Biochemist: The target is a DUF7662 domain-containing protein from Alphaproteobacteria: MGKYDPLAAFLRRRATDDIELTFTEIERRLGALLPKAAQADGWWSGDGVQVRAWSAVGFSAEVTGPERVRFTRRPVGD

The starting antibody Fv, with heavy (HC) and light (LC) chains each numbered sequentially, is: VH: EVQLVESGGGLVQPGGSLRLSCAASGFTFSDTAMHWVRQAPGKGLEWVAGIDVDSGNTYYADSVKGRFTISADTSKNTAYLQMNSLRAEDTAVYYCARQPLGEGPFMDYWGQGTLVTVSS VL: DIQMTQSPSSLSASVGDRVTITCRASQDIEDLLAWYQQKPGKAPKLLISWADSLESGVPSRFSGSGSGTDFTLTISSLQPEDFATYYCQQNFPFQRTFGQGTKVEIK

Folding the sequences together gives this model.
Amino acid sequence: MGKYDPLAAFLRRRATDDIELTFTEIERRLGALLPKAAQADGWWSGDGVQVRAWSAVGFSAEVTGPERVRFTRRPVGD
Amino acid sequence: EVQLVESGGGLVQPGGSLRLSCAASGFTFSDTAMHWVRQAPGKGLEWVAGIDVDSGNTYYADSVKGRFTISADTSKNTAYLQMNSLRAEDTAVYYCARQPLGEGPFMDYWGQGTLVTVSS
Amino acid sequence: DIQMTQSPSSLSASVGDRVTITCRASQDIEDLLAWYQQKPGKAPKLLISWADSLESGVPSRFSGSGSGTDFTLTISSLQPEDFATYYCQQNFPFQRTFGQGTKVEIK
Repeated sequence: MGKYDPLAAFLRRRATDDIELTFTEIERRLGALLPKAAQADGWWSGDGVQVRAWSAVGFSAEVTGPERVRFTRRPVGD
Repeated sequence: EVQLVESGGGLVQPGGSLRLSCAASGFTFSDTAMHWVRQAPGKGLEWVAGIDVDSGNTYYADSVKGRFTISADTSKNTAYLQMNSLRAEDTAVYYCARQPLGEGPFMDYWGQGTLVTVSS
Repeated sequence: DIQMTQSPSSLSASVGDRVTITCRASQDIEDLLAWYQQKPGKAPKLLISWADSLESGVPSRFSGSGSGTDFTLTISSLQPEDFATYYCQQNFPFQRTFGQGTKVEIK
């Protein structure tokens, strides 16, 4: 059970293909602060445990502004 | 078996200090946040402080900020609450509780509590 | 700070009764709400997380509902072991607050 599983579970339940979340919104679901490394755009798209968590439920992430991230569901069959 | 055992409570005069301990076993301590929650005699529950064991990030209720310090020692699987400048209104049973990170922000297991009495 | 107001503060009921306890948050807390049961001289026990998710080992007569600001704990058929005080709690990462509690007593 990983620290980022609550975020992945939240994303899996989304009916839409994308959602934008602030760091605060993410932290509320985790019950913990994001690490300082999350301030770097690369943290959201690399191969870390956090990226594997939301990738496993079909999402990728893109930083869209200060402390703001868009999660997008990958297209099926492309 | 999950266990949380609090200790260190007792009688102390106003302005005094105490250090509470919460010895944990039966789970991976570094995968959790640990919390202290207190209950004054005949009253409700009041969250006091929390610590993310892995990162060391700490959180405090406004009523104790600046007077209490939460800490954790992963080598001993133990969380601590250092209480300074104690006041009569700090009199309570102090519970420790765990929050398993990866299951959300909820405190799913609580210790038996230790009584702190602040009295002249 | 987010204030949590429980209603009622106490109630008397008979075994078999349906019991409803409410909790109101002073601002929108989504589904970040827990319910605890506490018996005299014992530590609180987590019953419900995420407003409506029953914790493992909790009897199915317990249920939770609500989101946003208004939340309800229901016991569908009260049993002798359910006489206790019940607390709601909001889970904002930097501040956690409990309601004042609801004492459920046998009539």

Structural biologist: All the structures and binding outcomes here are computed predictions, and none has been measured.

Biochemist: What does HC P105E do in the first round?

Structural biologist: HC Pro105, in CDR-H3, grazes target Arg28, Arg29, Leu30 and Gly31. With glutamate, the design is predicted to bind far more weakly, so proline stays. No reliable binding arrangement emerges; the loop may need proline's rigidity or tolerate charge poorly here.

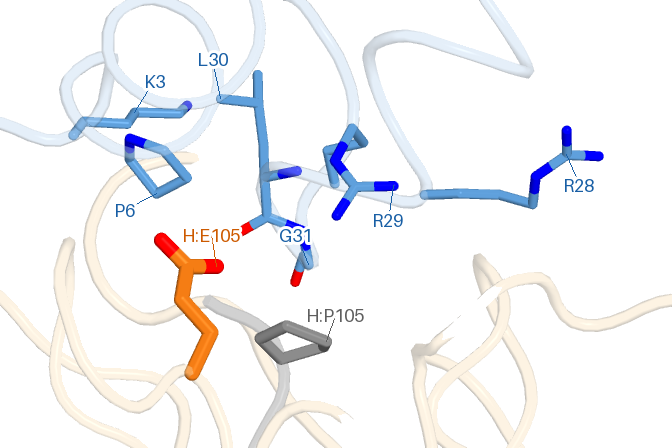
HC P105E overlaid on the earlier pose, with the old side chain gray, the new one orange, and target Lys3, Pro6 and Arg28 to Gly31 blue. These views use one predicted model apiece and draw its polar contacts as dashes; the text counts only contacts that most of the models share.

Biochemist: And HC Y59K?

Structural biologist: HC Tyr59, in CDR-H2, rests against target Leu33. The variant is predicted to bind worse and is dropped. Its placement is uncertain, but lysine probably covers leucine less well than an aromatic ring does.

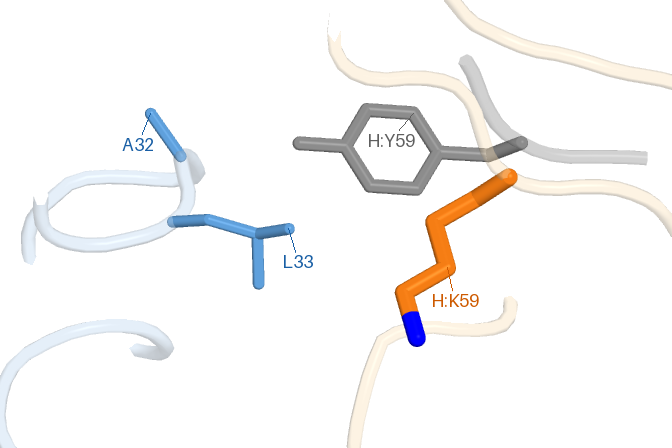
HC Y59K beside target Ala32 and Leu33.

Biochemist: What about HC A33V?

Structural biologist: HC Ala33, in CDR-H1, has no consistent target contact. The substitution is predicted to be advantageous, giving the best design so far. Valine just reaches target Gly31 and Ala32, so its extra methyl groups may fill a small gap.

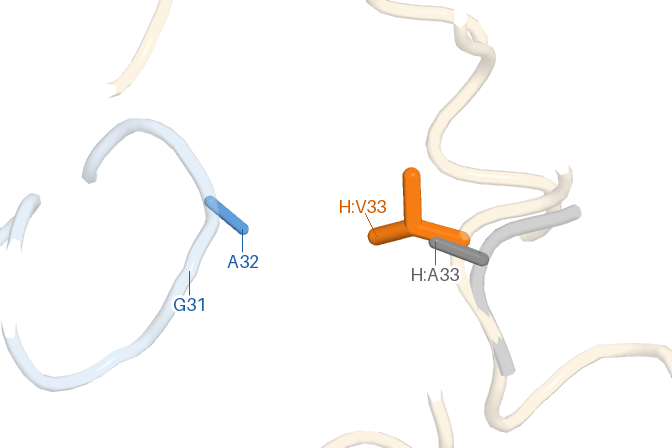
HC A33V with target Gly31 and Ala32.

Biochemist: How does HC Y59D + HC G104N fare on that background?

Structural biologist: HC Tyr59 lies against target Leu33 and here hydrogen-bonds to its backbone, while HC Gly104, in CDR-H3, skims target Pro6, Arg29 and Leu30. The pair is predicted to be severely damaging, and neither is kept. The complex cannot be modelled confidently. Losing the ring, crowding the glycine site, or both could be responsible.

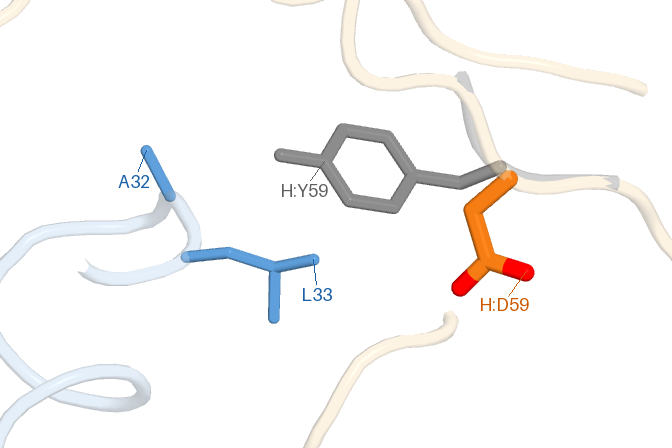
HC Y59D overlaid on the earlier pose, near target Ala32 and Leu33.

Biochemist: What happens with HC P100I + LC P93I?

Structural biologist: HC Pro100, in CDR-H3, has no stable target contact; LC Pro93, in CDR-L3, sits against target Glu27 and Arg28. This design is predicted to bind more tightly, and both substitutions carry forward. Neither isoleucine holds a contact in this model. HC Gln99 also loses its packing against target Gly31, and LC Glu30 its salt bridge to target Arg28. The contacts don't explain the gain, and neither substitution can be credited alone.

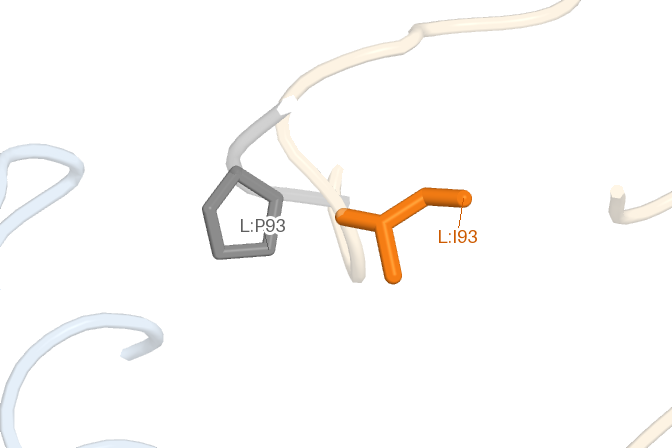
LC P93I, with the earlier binder overlaid on the new pose.

Biochemist: And LC I29V?

Structural biologist: LC Ile29, in CDR-L1, makes no lasting contact with the target. Predicted binding is about the same, so isoleucine stays. Valine makes none either, which may be why trimming a methyl group matters little.

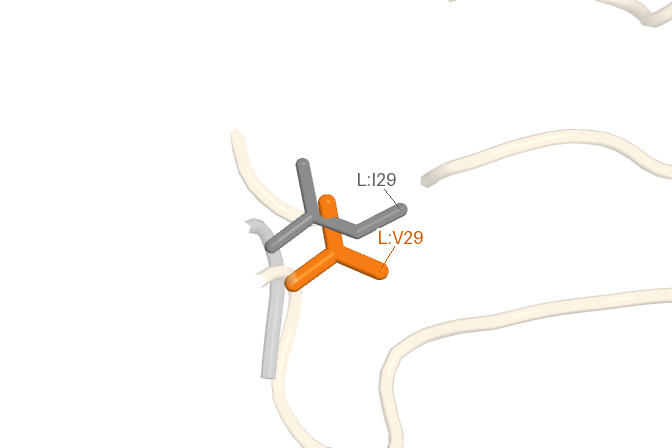
LC I29V, with no target residue close enough to draw.

Biochemist: What does LC F92R do?

Structural biologist: LC Phe92, in CDR-L3, leans on target Arg28. The arginine variant is predicted to bind much worse than the best design so far and is discarded. There is no trustworthy pose, but repulsion between the two arginines is a plausible cause.

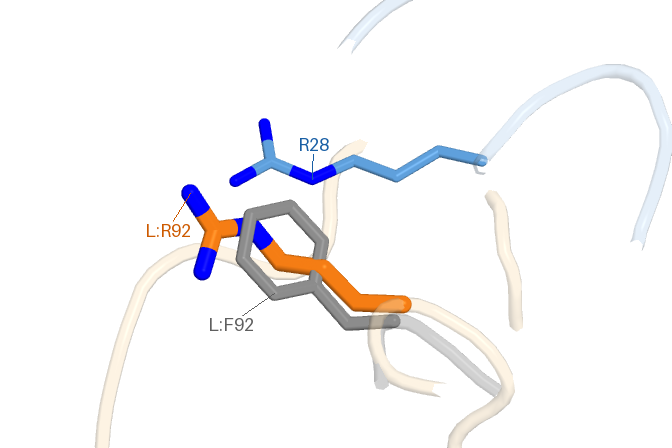
LC F92R next to target Arg28.

Biochemist: How about HC L101D?

Structural biologist: HC Leu101, in CDR-H3, lightly contacts target Lys3, Leu30, Gly31 and Ala32. Aspartate is predicted to be highly damaging, so leucine remains. The new contacts are uncertain. Despite the nearby lysine, this patch is largely uncharged, and stripping water from a carboxylate there is probably costly.

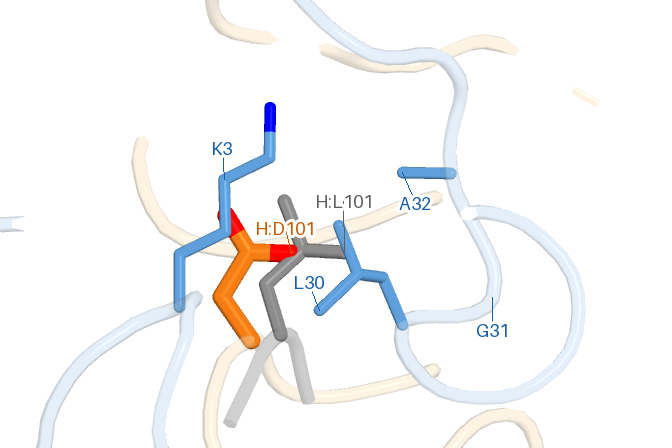
HC L101D overlaid on the earlier pose, among target Lys3, Leu30, Gly31 and Ala32.

Biochemist: What comes of LC D31L?

Structural biologist: LC Asp31, in CDR-L1, forms a salt bridge with target Arg29. Much weaker binding is predicted, and the substitution is rejected. The variant has no dependable placement, but leucine cannot pair with a charge, which likely explains the loss.

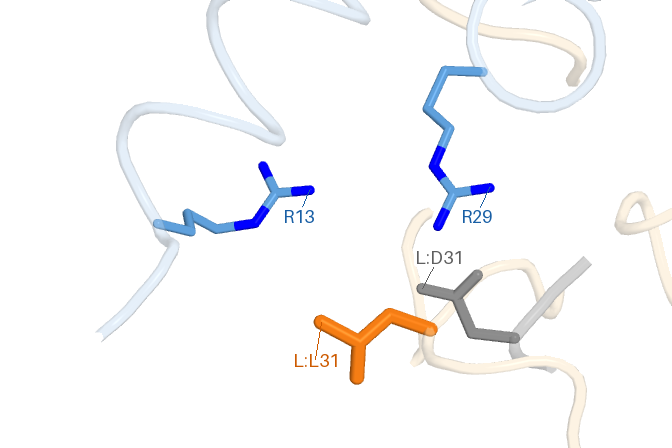
LC D31L with target Arg13 and Arg29.

Biochemist: And the round with LC F92D?

Structural biologist: This again replaces the ring lying against target Arg28. The variant is predicted to bind better and becomes the best design so far. LC Asp92 only brushes that arginine. Elsewhere, HC Asn57 gains packing against target Leu33 and HC Gln99 against target Gly31, while LC Glu30 comes near the like-charged target Glu25. Given the opposite result with arginine, a negative charge probably suits this spot, even without a salt bridge.

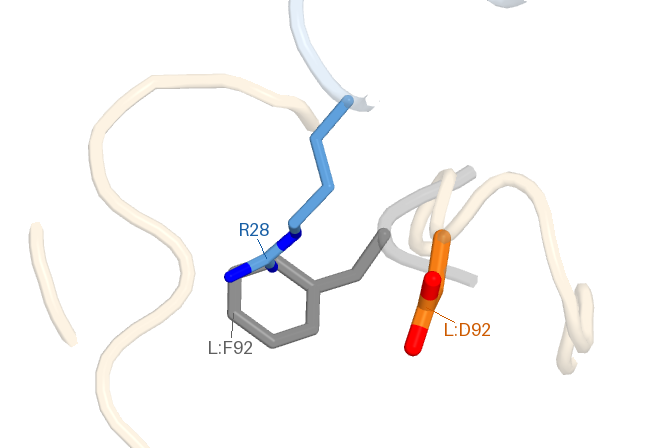
LC F92D beside target Arg28.

Biochemist: What does LC D92Y do from there?

Structural biologist: LC Asp92 has just that glancing contact with target Arg28. With tyrosine, the design is predicted to bind more weakly, so aspartate stays. Yet tyrosine packs against the arginine and hydrogen-bonds to it, and LC Phe94 gains target Gly31 and Ala32. The HC Asn57 and HC Gln99 packing disappears, as does the close approach of the glutamates. Charge, or that heavy-chain packing, may be worth more than the added contacts.

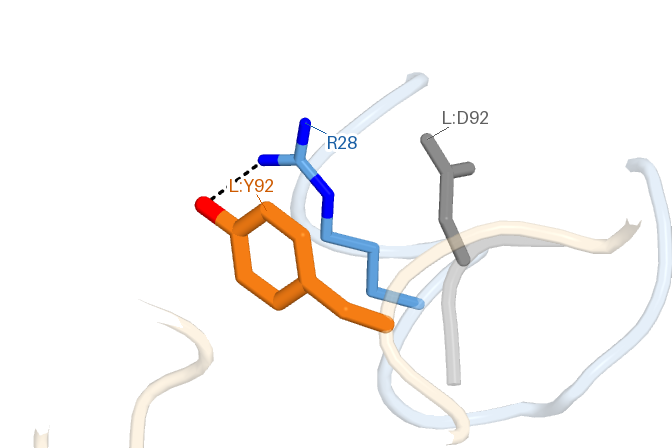
LC D92Y with target Arg28.

Biochemist: What about HC E103Q + LC I29V?

Structural biologist: HC Glu103, in CDR-H3, lies against target Met1, and LC Ile29 still has no steady target partner. The pair is predicted to be tolerated, with no clear gain, and is not adopted. HC Gln103 grazes target Pro6, LC Val29 holds no contact, and HC Tyr59 gains a hydrogen bond to the backbone of target Leu33. The glutamate's charge seems dispensable.

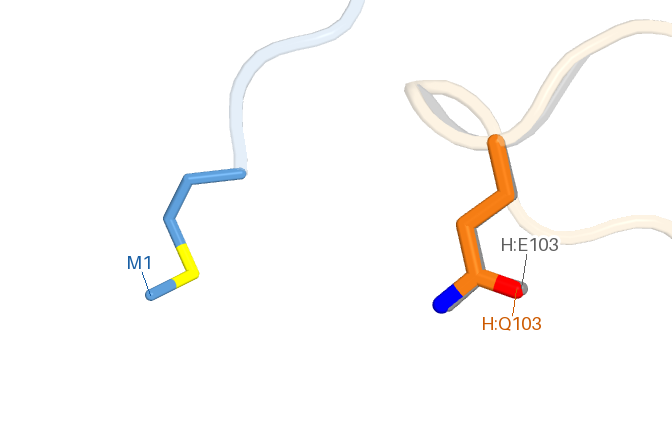
HC E103Q near target Met1.

Biochemist: And HC G102R?

Structural biologist: HC Gly102, in CDR-H3, skims target Met1, Gly2, Lys3, Asp5 and Pro6. Arginine is predicted to be damaging and is left out. It settles against target Gly2, while HC Glu103 loses target Met1. HC Asp52 gains a salt bridge to target Lys3, and HC Tyr59 and HC Gln99 gain backbone hydrogen bonds to target Leu33 and Leu30, respectively. These contacts don't readily explain the result; perhaps the loop needs glycine's small size or flexibility.

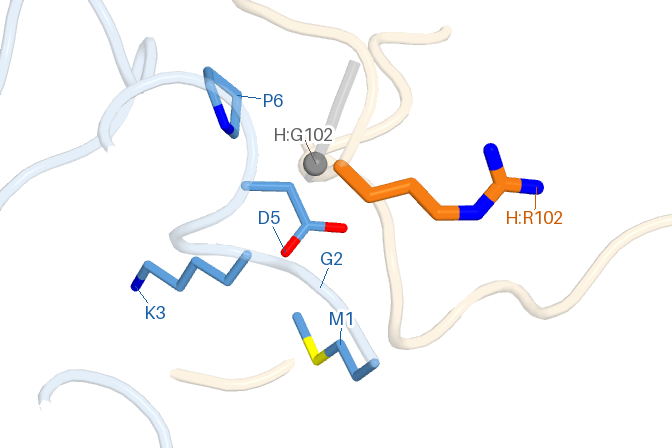
HC G102R with target Met1, Gly2, Lys3, Asp5 and Pro6.

Biochemist: How does LC D31Y fare?

Structural biologist: LC Asp31 still pairs with target Arg29. The variant is predicted to bind far worse, so aspartate is retained. Tyrosine packs against target Phe10 instead, and the same two backbone hydrogen bonds appear. As with leucine, losing the salt bridge is the likely cause, and aromatic packing apparently cannot compensate.

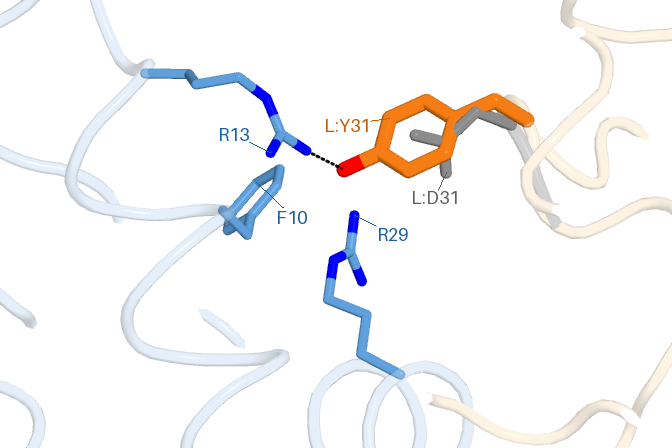
LC D31Y among target Phe10, Arg13 and Arg29.

Biochemist: What happens with HC G104D?

Structural biologist: HC Gly104 lightly touches target Pro6, Arg29 and Leu30. Binding is predicted to be much weaker, and glycine stays. Aspartate finds no steady partner, and LC Trp50 loses its packing against target Pro6, although HC Tyr59 and LC Arg96 gain backbone hydrogen bonds to target Leu33 and Gly31, respectively. There may be no room for a side chain, which would also fit the earlier pair containing asparagine.

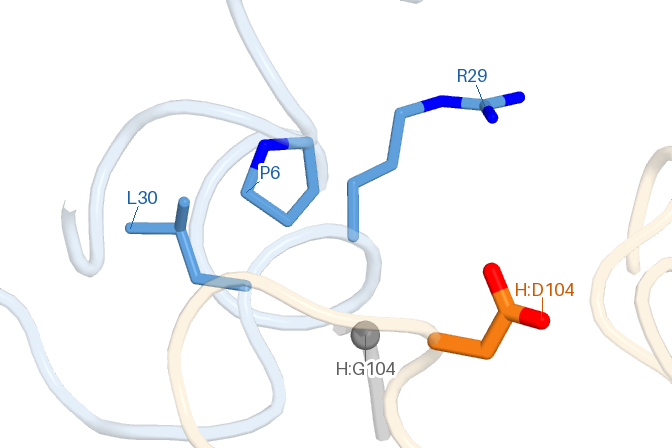
HC G104D with target Pro6, Arg29 and Leu30.

Biochemist: And LC F94Y?

Structural biologist: LC Phe94, in CDR-L3, rests on target Leu33. Predicted binding is essentially unchanged, so phenylalanine is kept. Tyrosine makes the same contact, suggesting that the ring does the work and the hydroxyl adds little.

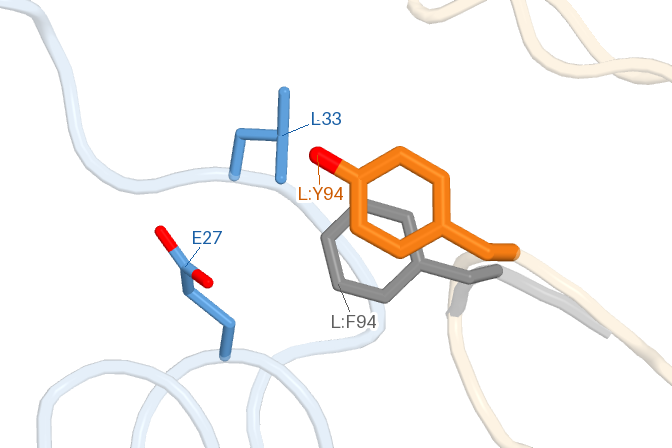
LC F94Y beside target Glu27 and Leu33.

Biochemist: Which design is best overall?

Structural biologist: The one carrying HC A33V + HC P100I + LC F92D + LC P93I. It is predicted to bind far more tightly than the start, with a confidently modelled interface. Its sequence is: VH: EVQLVESGGGLVQPGGSLRLSCAASGFTFSDTVMHWVRQAPGKGLEWVAGIDVDSGNTYYADSVKGRFTISADTSKNTAYLQMNSLRAEDTAVYYCARQILGEGPFMDYWGQGTLVTVSS VL: DIQMTQSPSSLSASVGDRVTITCRASQDIEDLLAWYQQKPGKAPKLLISWADSLESGVPSRFSGSGSGTDFTLTISSLQPEDFATYYCQQNDIFQRTFGQGTKVEIK

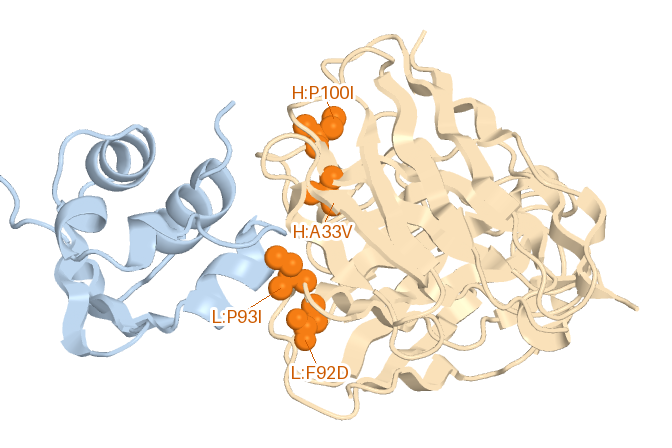
The whole final complex, with the target pale blue, the binder pale orange and the side chains that differ from the start as orange spheres.

Biochemist: What does this target want from a binder?

Structural biologist: The predictions favor acidic side chains facing target Arg28 and Arg29. LC Glu30 and LC Asp31 form salt bridges with target Arg29, and aspartate is the preferred residue among those tried at LC position 92. Nonpolar packing accompanies these charges, with LC Leu32 against both arginines and LC Trp50 against target Pro6 and Arg29.

Around target Gly31 to Leu33, they favor uncharged packing. HC Asn57 and the rings of HC Tyr59 and LC Phe94 meet target Leu33, HC Gln99 hydrogen-bonds to the backbone of target Gly31, and valine suits HC position 33. In the final model, LC Ile93 also lies against target Glu27 and Gly31 to Leu33, though its contribution cannot be separated from that of HC Ile100.

In CDR-H3, they favor keeping HC Leu101, Gly102, Gly104 and Pro105, where each charged replacement is predicted to bind worse. They also argue against a positive charge at LC position 92, trading HC Tyr59 for a charged residue, or giving up the LC Asp31 salt bridge for hydrophobic contact.